# A nanobody interface with a HipA N-terminal subdomain 1 domain-containing protein

The starting design is a nanobody whose three binding loops (CDRs) rest on a surface made largely of β-strands. Its target is a HipA N-terminal subdomain 1 domain-containing protein from Bacteroidota. All structures and outcomes described here are computed, and none comes from a binding measurement.

Target sequence: MLKSLKKIFSNTSLNNTNEKFNLSSSKEEHVFVLKYNNHLIGTLKYFNNEWVFYYSDWFKNQNEFRHLLEFPNKEKEYKTKELWPFFSNRIPSIKQPKMQVYLEENANKVNTVDLLEKFGTYSVNNPYKLELAL

Starting design: QVQLVESGGGLVQPRGSLRLSCAASGFTSRIYLVSWYRQAPGKEREMVSTISLSERNINYSDSVKGRFTISRDNAKNTVYLHMNSLKPEDTAVYYCNAIYDRREPWGQGTQVTVSS

Structure prediction before any mutation:
């Protein structure tokens, strides 16, 4: 899913536009907050071409809440170059008409952070709300 | 160390206006998100409005949309809730909440009472 978007991004002559996206992704921090019932569950960051996720202090102390599948250790800071499915699955497939329209309108300026901000707030698979904070 | 202090509550007539302030102090890093919540007697606490550090994400509950406006003054490290067209059902203790790194500090609240 995320890889499909990166392939399309690559196939649309991204080398001429990567400097705009790289400037945003390489020098600026982007922060999303993951919430449930008005409680902070965790923080998703993008900085220096790397995604980072960690749980809140509140969530770490909750015995009744199961960890997220991709993040079984509540004490760990997780890092990756490719966004985890828990988050990337919130982004519509390239085949959906609304995604095609969005990409046509924004083809030279679309990156994963922008897609996650635009489409990633809600998931059909879990009750956690994701909001861009920075 | 970190502190959120709400102010601006009080008694107001229906259709009146108030401005609440949430002043932050003692924070050594960025506050990612600031929210207003309220709790009426005998009811659960509910979200009223949120504003992100970038100001790109501003949200309101359906019950206040169109009547309340949240704003931020970064120079004063203060978030405002402008409440217009107030109704008796807006009577509650209003709490400020922030997301600060891995923590979610709360203020002690300010009372808003709307009565004729």
């Amino acid at each position: 899913m995320l890889k499909s978007l990166k392939k399309i991004f690559s196939n649309t002559s991204l080398n001429n536009t990567n400097e705009k996206f790289n400037l945003s992704s390489s020098k600026e921090e982007h922060v999303f907050v993951l919430k449930y019932n008005n409680h902070l569950i965790g923080t998703l960051k993008y900085f220096n071409n790397e995604w980072v996720f960690y749980y809140s202090d509140w969530f770490k102390n909750q015995n009744e809440f199961r960890h997220l599948l991709e993040f079984p250790n509540k004490e760990k800071e997780y890092k990756t170059k490719e966004l985890w499915p828990f988050f990337s699955n919130r982004i519509p497939s390239i085949k959906q008409p609304k995604m095609q329209v969005y990409l046509e309108e924004n083809a030279n300026k679309v990156n994963t952070v922008d897609l996650l901000e635009k489409f990633g707030t809600y998931s059909v698979n879990n009750p956690y709300k994701l909001e861009l904070a920075l | 160390q970190v502190q959120l202090v709400e102010s601006g509550g009080g008694l107001v007539q229906p259709r009146g206006s108030l401005r609440l302030s949430c002043a932050a102090s003692g924070f050594t890093s960025r506050i990612y998100l600031v929210s207003w919540y309220r709790q009426a007697p005998g009811k659960e606490r509910e979200m009223v409005s949120t504003i992100s550090l970038s100001e790109r994400n501003i949200n309101y509950s359906d019950s206040v949309k169109g009547r309340f406006t949240i704003s931020r003054d970064n120079a004063k490290n203060t978030v405002y809730l402008h409440m217009n067209s107030l109704k008796p059902e807006d009577t509650a203790v209003y709490y400020c909440n922030a997301i600060y790194d891995r923590r979610e500090p709360w203020g002690q609240g300010t009372q808003v009472t709307v009565s004729s």

Numbering runs sequentially along each chain and follows no antibody scheme. CDR1 meets target Glu29 and Val31. CDR2 lies along the target's final strand, from Leu132 to Leu134, and reaches Glu117 on a helix. CDR3 covers the region around target Leu40, Tyr54 and Asp57, while framework Tyr37 touches target Asn38. Each design is made from, and compared with, the best one so far, called the template.

## CDR1 and CDR2 against the strands

Y32G, in CDR1, is predicted to impair binding severely. The binder's tyrosine rests against target Val31, and with glycine the model finds no reliable placement for the nanobody. Losing the ring probably removes packing surface and may also loosen the loop. The template keeps Tyr32.

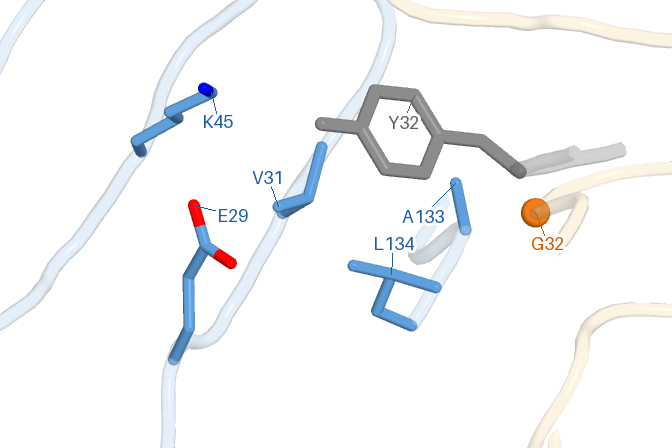
Y32G near target Val31, Lys45 and Leu134, with the old side chain in gray, the new one in orange and target residues in blue. Only one of the repeated predictions is pictured each time, with dashes for its possible hydrogen bonds; some don't hold up in repeat predictions, and the text doesn't count them.

A design combining V34L in CDR1 with L53F in CDR2 is predicted to bind far better and becomes the template. Neither residue at binder position 34 makes lasting contact with the target. Phe53, like the leucine it replaces, forms a backbone hydrogen bond with target Ala133 and lies against Leu134. The differences arise elsewhere: binder Tyr32 gains target Val33 and Leu134, binder Arg102 gains target Ser56, and binder Ile99 loses target Val33. The larger side chains may reseat the loops, but neither substitution can be credited alone.

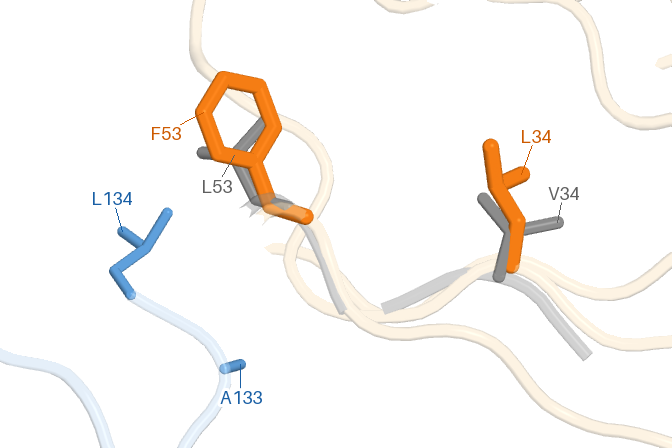
The V34L and L53F design, shown with target Ala133 and Leu134.

## CDR3 and CDR1 across the site

E104Q, in CDR3, makes binding more likely, by the model, and is carried forward. Both residues touch target His39 and Leu40 and hydrogen-bond to the Leu40 backbone, but glutamine also bonds to the backbone of target Asn38. Its amide can donate a hydrogen bond where a carboxylate cannot, which plausibly suits this stretch. The gain comes despite the loss of hydrogen bonds from binder Ser54 to target Ala133 and from binder Asn59 to target Glu131.

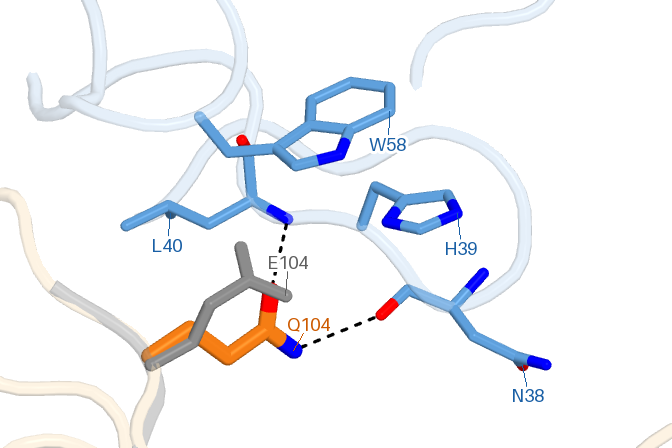
E104Q beside target Asn38, His39 and Leu40.

With Y32F, the nanobody is predicted to bind worse, so tyrosine stays. Phenylalanine keeps the contacts with target Val31 and Leu134 but loses Val33, and the return of binder Asn59's bond to target Glu131 does not compensate. Since only the hydroxyl is removed, that group may help to position the ring.

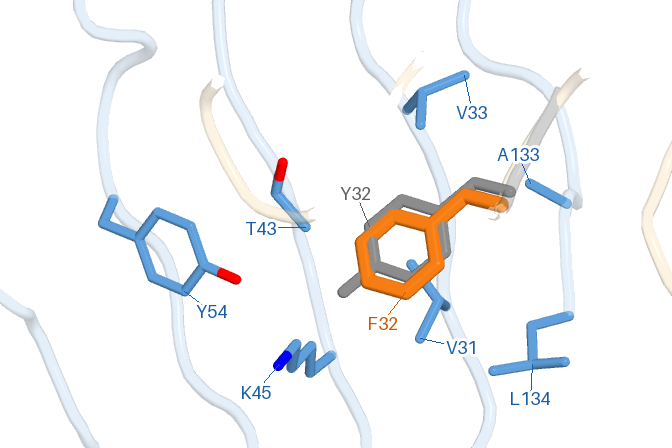
Y32F among target Val31, Val33, Lys45 and Leu134.

R102I leaves the design far less likely to bind, by the model, and is not kept. Binder Arg102 lies along target Tyr54, Ser56 and Asp57, pairs its backbone with that of Asp57, and forms a salt bridge with Glu77, although the target's positive Lys60 is close by. With isoleucine, no dependable complex emerges. A short, branched hydrocarbon seems ill suited to this largely polar patch.

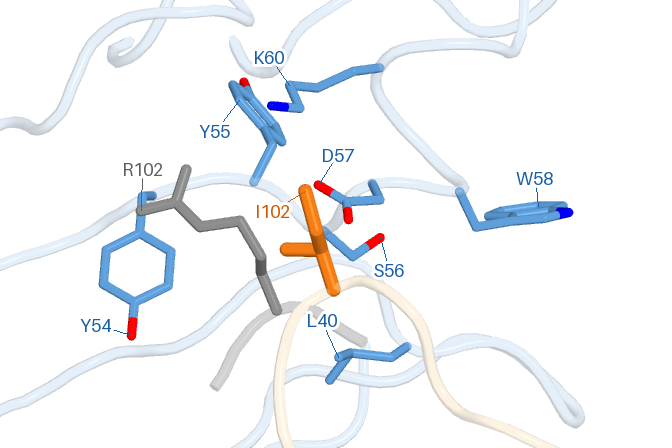
R102I laid onto the template's pose, near target Tyr54, Ser56, Asp57 and Lys60.

R102L is also predicted to impair binding severely, and arginine remains. The arginine's contacts around target Tyr54 and Asp57 again give way to an uncertain placement. Leucine branches farther from the backbone than isoleucine, so their shared lack of reach and charge is a likelier cause than the position of the branch.

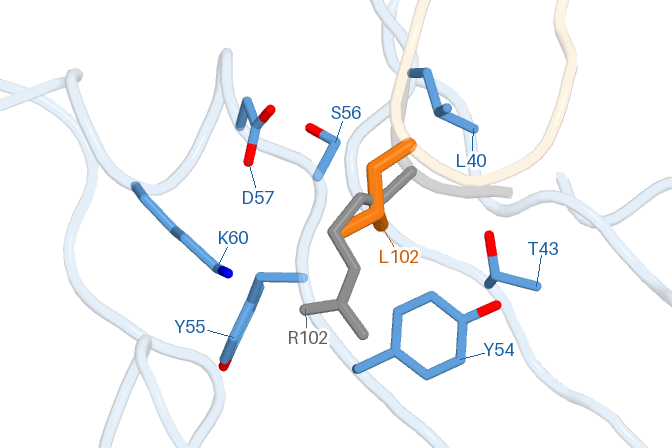
R102L near target Tyr54, Ser56, Asp57 and Lys60.

Together, R30G and Q104E give a design predicted to bind far worse, and both are dropped. Glycine loses binder Arg30's salt bridge with target Glu29 and its contact with Leu134. Glutamate only grazes target Asn38 and Leu40, where glutamine bonds to the backbone. Undoing E104Q should account for some of the loss, and the size of the decline suggests that R30G adds to it.

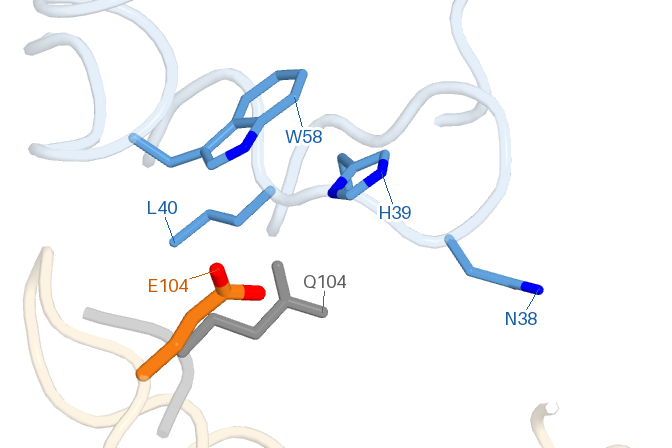
Q104E beside target Asn38, His39 and Leu40.

D101F leaves predicted binding about the same, and the template is unchanged. The backbone hydrogen bond to target Thr43 survives, while the aspartate's hydrogen bond and packing with target Tyr54 disappear. Binder Tyr32 also loses target Val33, and binder Arg102 loses its salt bridge with target Glu77. Either these contacts matter little here, or something the contacts do not reveal offsets their loss.

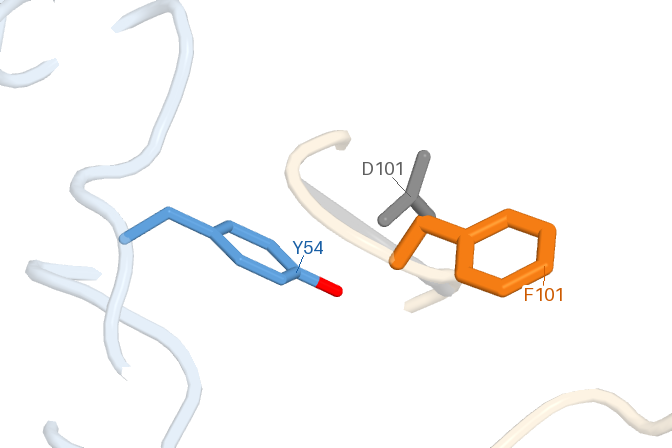
D101F next to target Tyr54.

## Around target Val33 and the final strand

L33F, in CDR1, is predicted to improve binding and joins the template. The binder's leucine touches target Val33 and Ala133, and phenylalanine extends that contact to Glu131 and Leu132. In addition, binder Tyr32 gains contact with target Ala133, and binder Ser54 forms hydrogen bonds with that residue's backbone. The broad ring appears to cover the strands more fully and settle its neighbours against them.

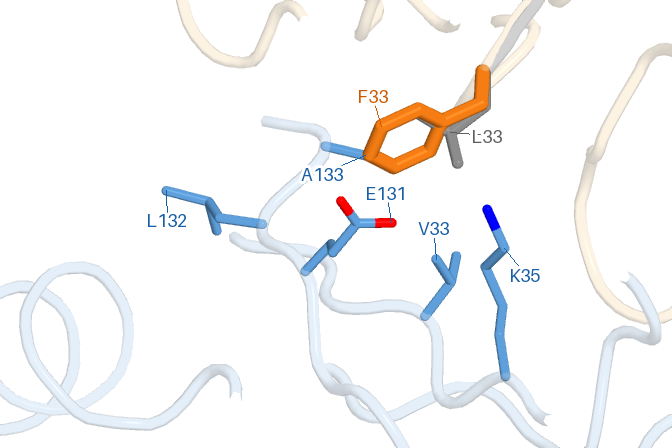
L33F against target Val33, Glu131, Leu132 and Ala133.

The pair F33Y and R56D makes the nanobody less likely to bind, by the model, and is set aside. Tyrosine keeps target Val33 and Ala133 but trades packing against Glu131 and Leu132 for a hydrogen bond to the Leu132 backbone. Aspartate loses binder Arg56's salt bridge with target Glu117, as expected of a charge reversal. Binder Gln104 also stops packing against target Leu40. Either substitution, or both, could be responsible.

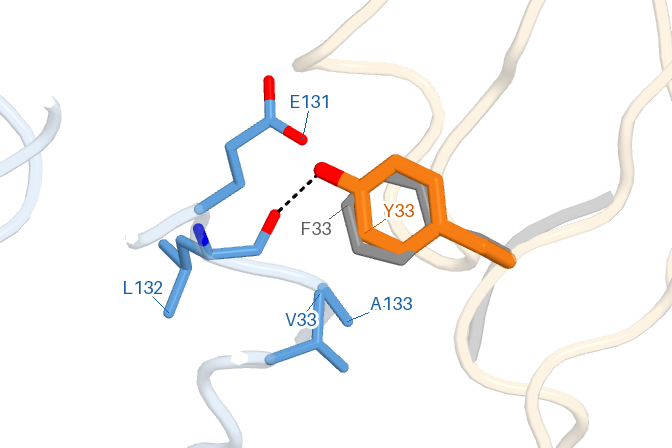
F33Y with target Val33, Glu131, Leu132 and Ala133.

The Y32R design is predicted to bind far worse and is discarded. In this template, binder Tyr32 touches target Val31, Val33, Ala133 and Leu134 and hydrogen-bonds to Lys45. With arginine, the model cannot place the nanobody with confidence. A flexible cation probably suits neither the nonpolar patch nor the nearby lysine. Taken with glycine and phenylalanine, this suggests that the ring matters most and the hydroxyl adds to it.

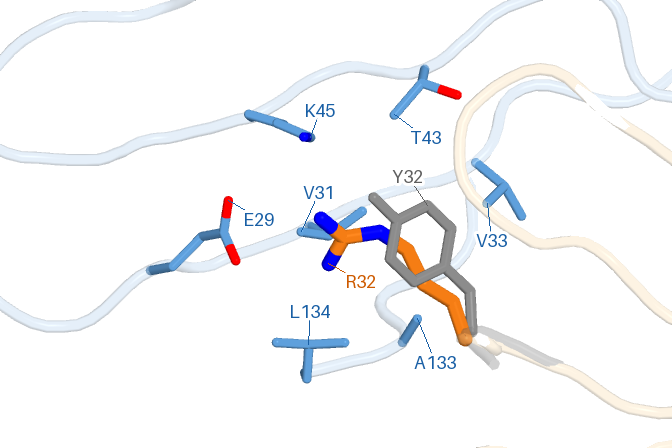
Y32R laid onto the template's pose, among target Val31, Val33, Lys45 and Leu134.

## The flanks of the interface

N59F, in CDR2, has no clear effect on predicted binding and is not adopted. Asparagine hydrogen-bonds to target Glu131, whereas phenylalanine finds no stable partner. That bond comes and goes among the earlier designs, consistent with a minor role.

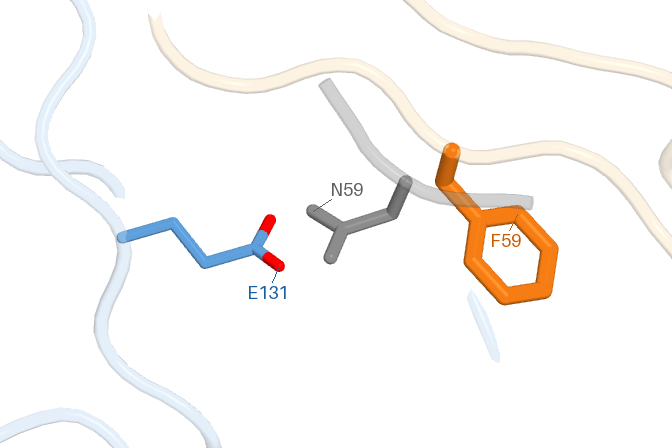
N59F near target Glu131.

With R102K, the design is about as likely to bind as before, by the model, and the template retains arginine. Lysine keeps the packing against target Tyr54 and the backbone bond with Asp57, and it remains near Lys60. It gives up packing against target Ser56 and Asp57, along with the Glu77 salt bridge. As with D101F, that bridge looks dispensable. What sets lysine and arginine apart from leucine and isoleucine is probably a long, flexible chain with a charged tip.

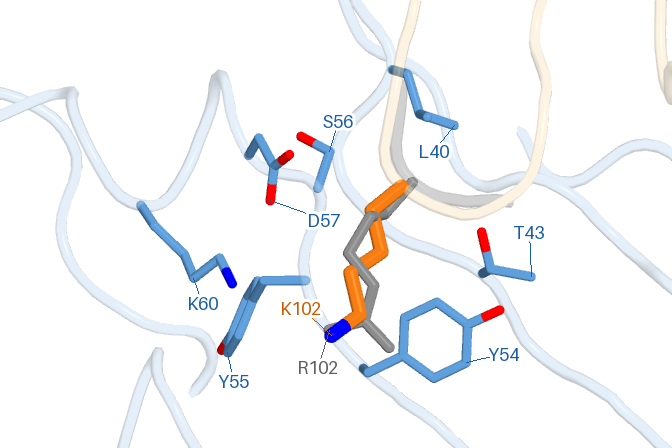
R102K alongside target Tyr54, Ser56, Asp57 and Lys60.

S52M, in CDR2, is predicted to impair binding, so serine stays. Methionine adds target Leu132 to the serine's contact with Ala133. However, binder Phe33 loses target Glu131 and Leu132, and binder Tyr32 loses its hydrogen bond to target Lys45. The longer side chain seems to compete with CDR1 for the same stretch of strand.

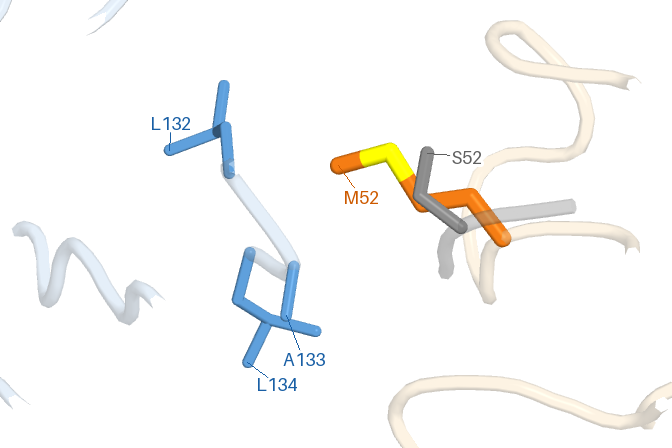
S52M beside target Leu132, Ala133 and Leu134.

A design carrying R30F and R56Y is predicted to bind worse and is not retained. Binder Phe30 still touches target Leu134 but cannot replace the salt bridge with Glu29. Binder Tyr56 loses the bridge with target Glu117 and makes no consistent contact in its place. Neutral rings seem to be poorer partners for these acidic residues, although the separate costs are unknown.

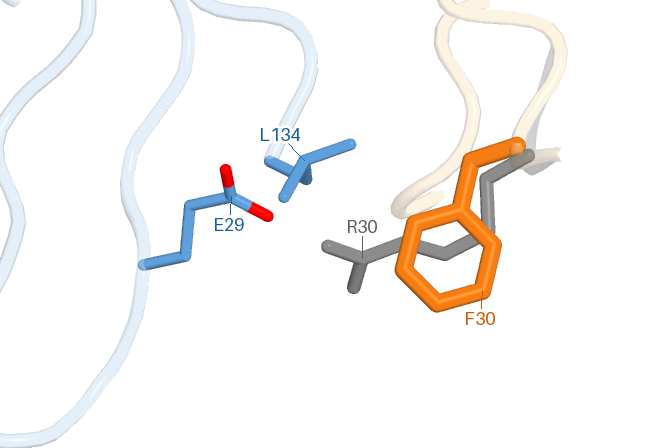
R30F near target Glu29 and Leu134.

## The interface as a whole

The best design carries L33F, V34L, L53F and E104Q. It is predicted to bind far better than the starting design, and its interface is modelled with confidence.

Final design: QVQLVESGGGLVQPRGSLRLSCAASGFTSRIYFLSWYRQAPGKEREMVSTISFSERNINYSDSVKGRFTISRDNAKNTVYLHMNSLKPEDTAVYYCNAIYDRRQPWGQGTQVTVSS

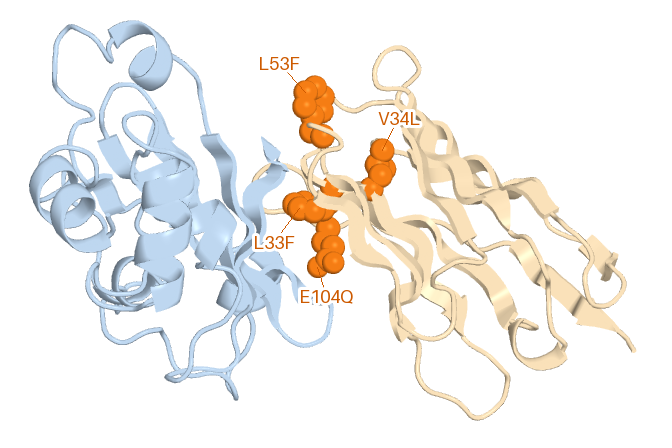
The final complex, with the target in pale blue, the binder in pale orange and the side chains that differ from the start as orange spheres.

The predictions favor aromatic cover for the patch formed by target Val31, Val33, Ala133 and Leu134, with tyrosine at binder position 32 and phenylalanine at 33. Binder Leu34 and Phe53 are favored as a pair, and a small residue at 52 appears to leave room for CDR1. In CDR3, the model prefers glutamine at 104, facing the backbone of target Asn38 and Leu40, and arginine or lysine at 102, beside target Tyr54 and Asp57. Arginines at binder positions 30 and 56 seem worth keeping opposite target Glu29 and Glu117, though that evidence comes only from paired substitutions. Binder positions 59 and 101 accept phenylalanine without benefit.

The predictions weigh most heavily against removing the ring at binder position 32, placing a branched hydrocarbon at 102, or combining glycine at 30 with glutamate at 104. They also disfavor dropping the hydroxyl at 32 and adding bulk at 52.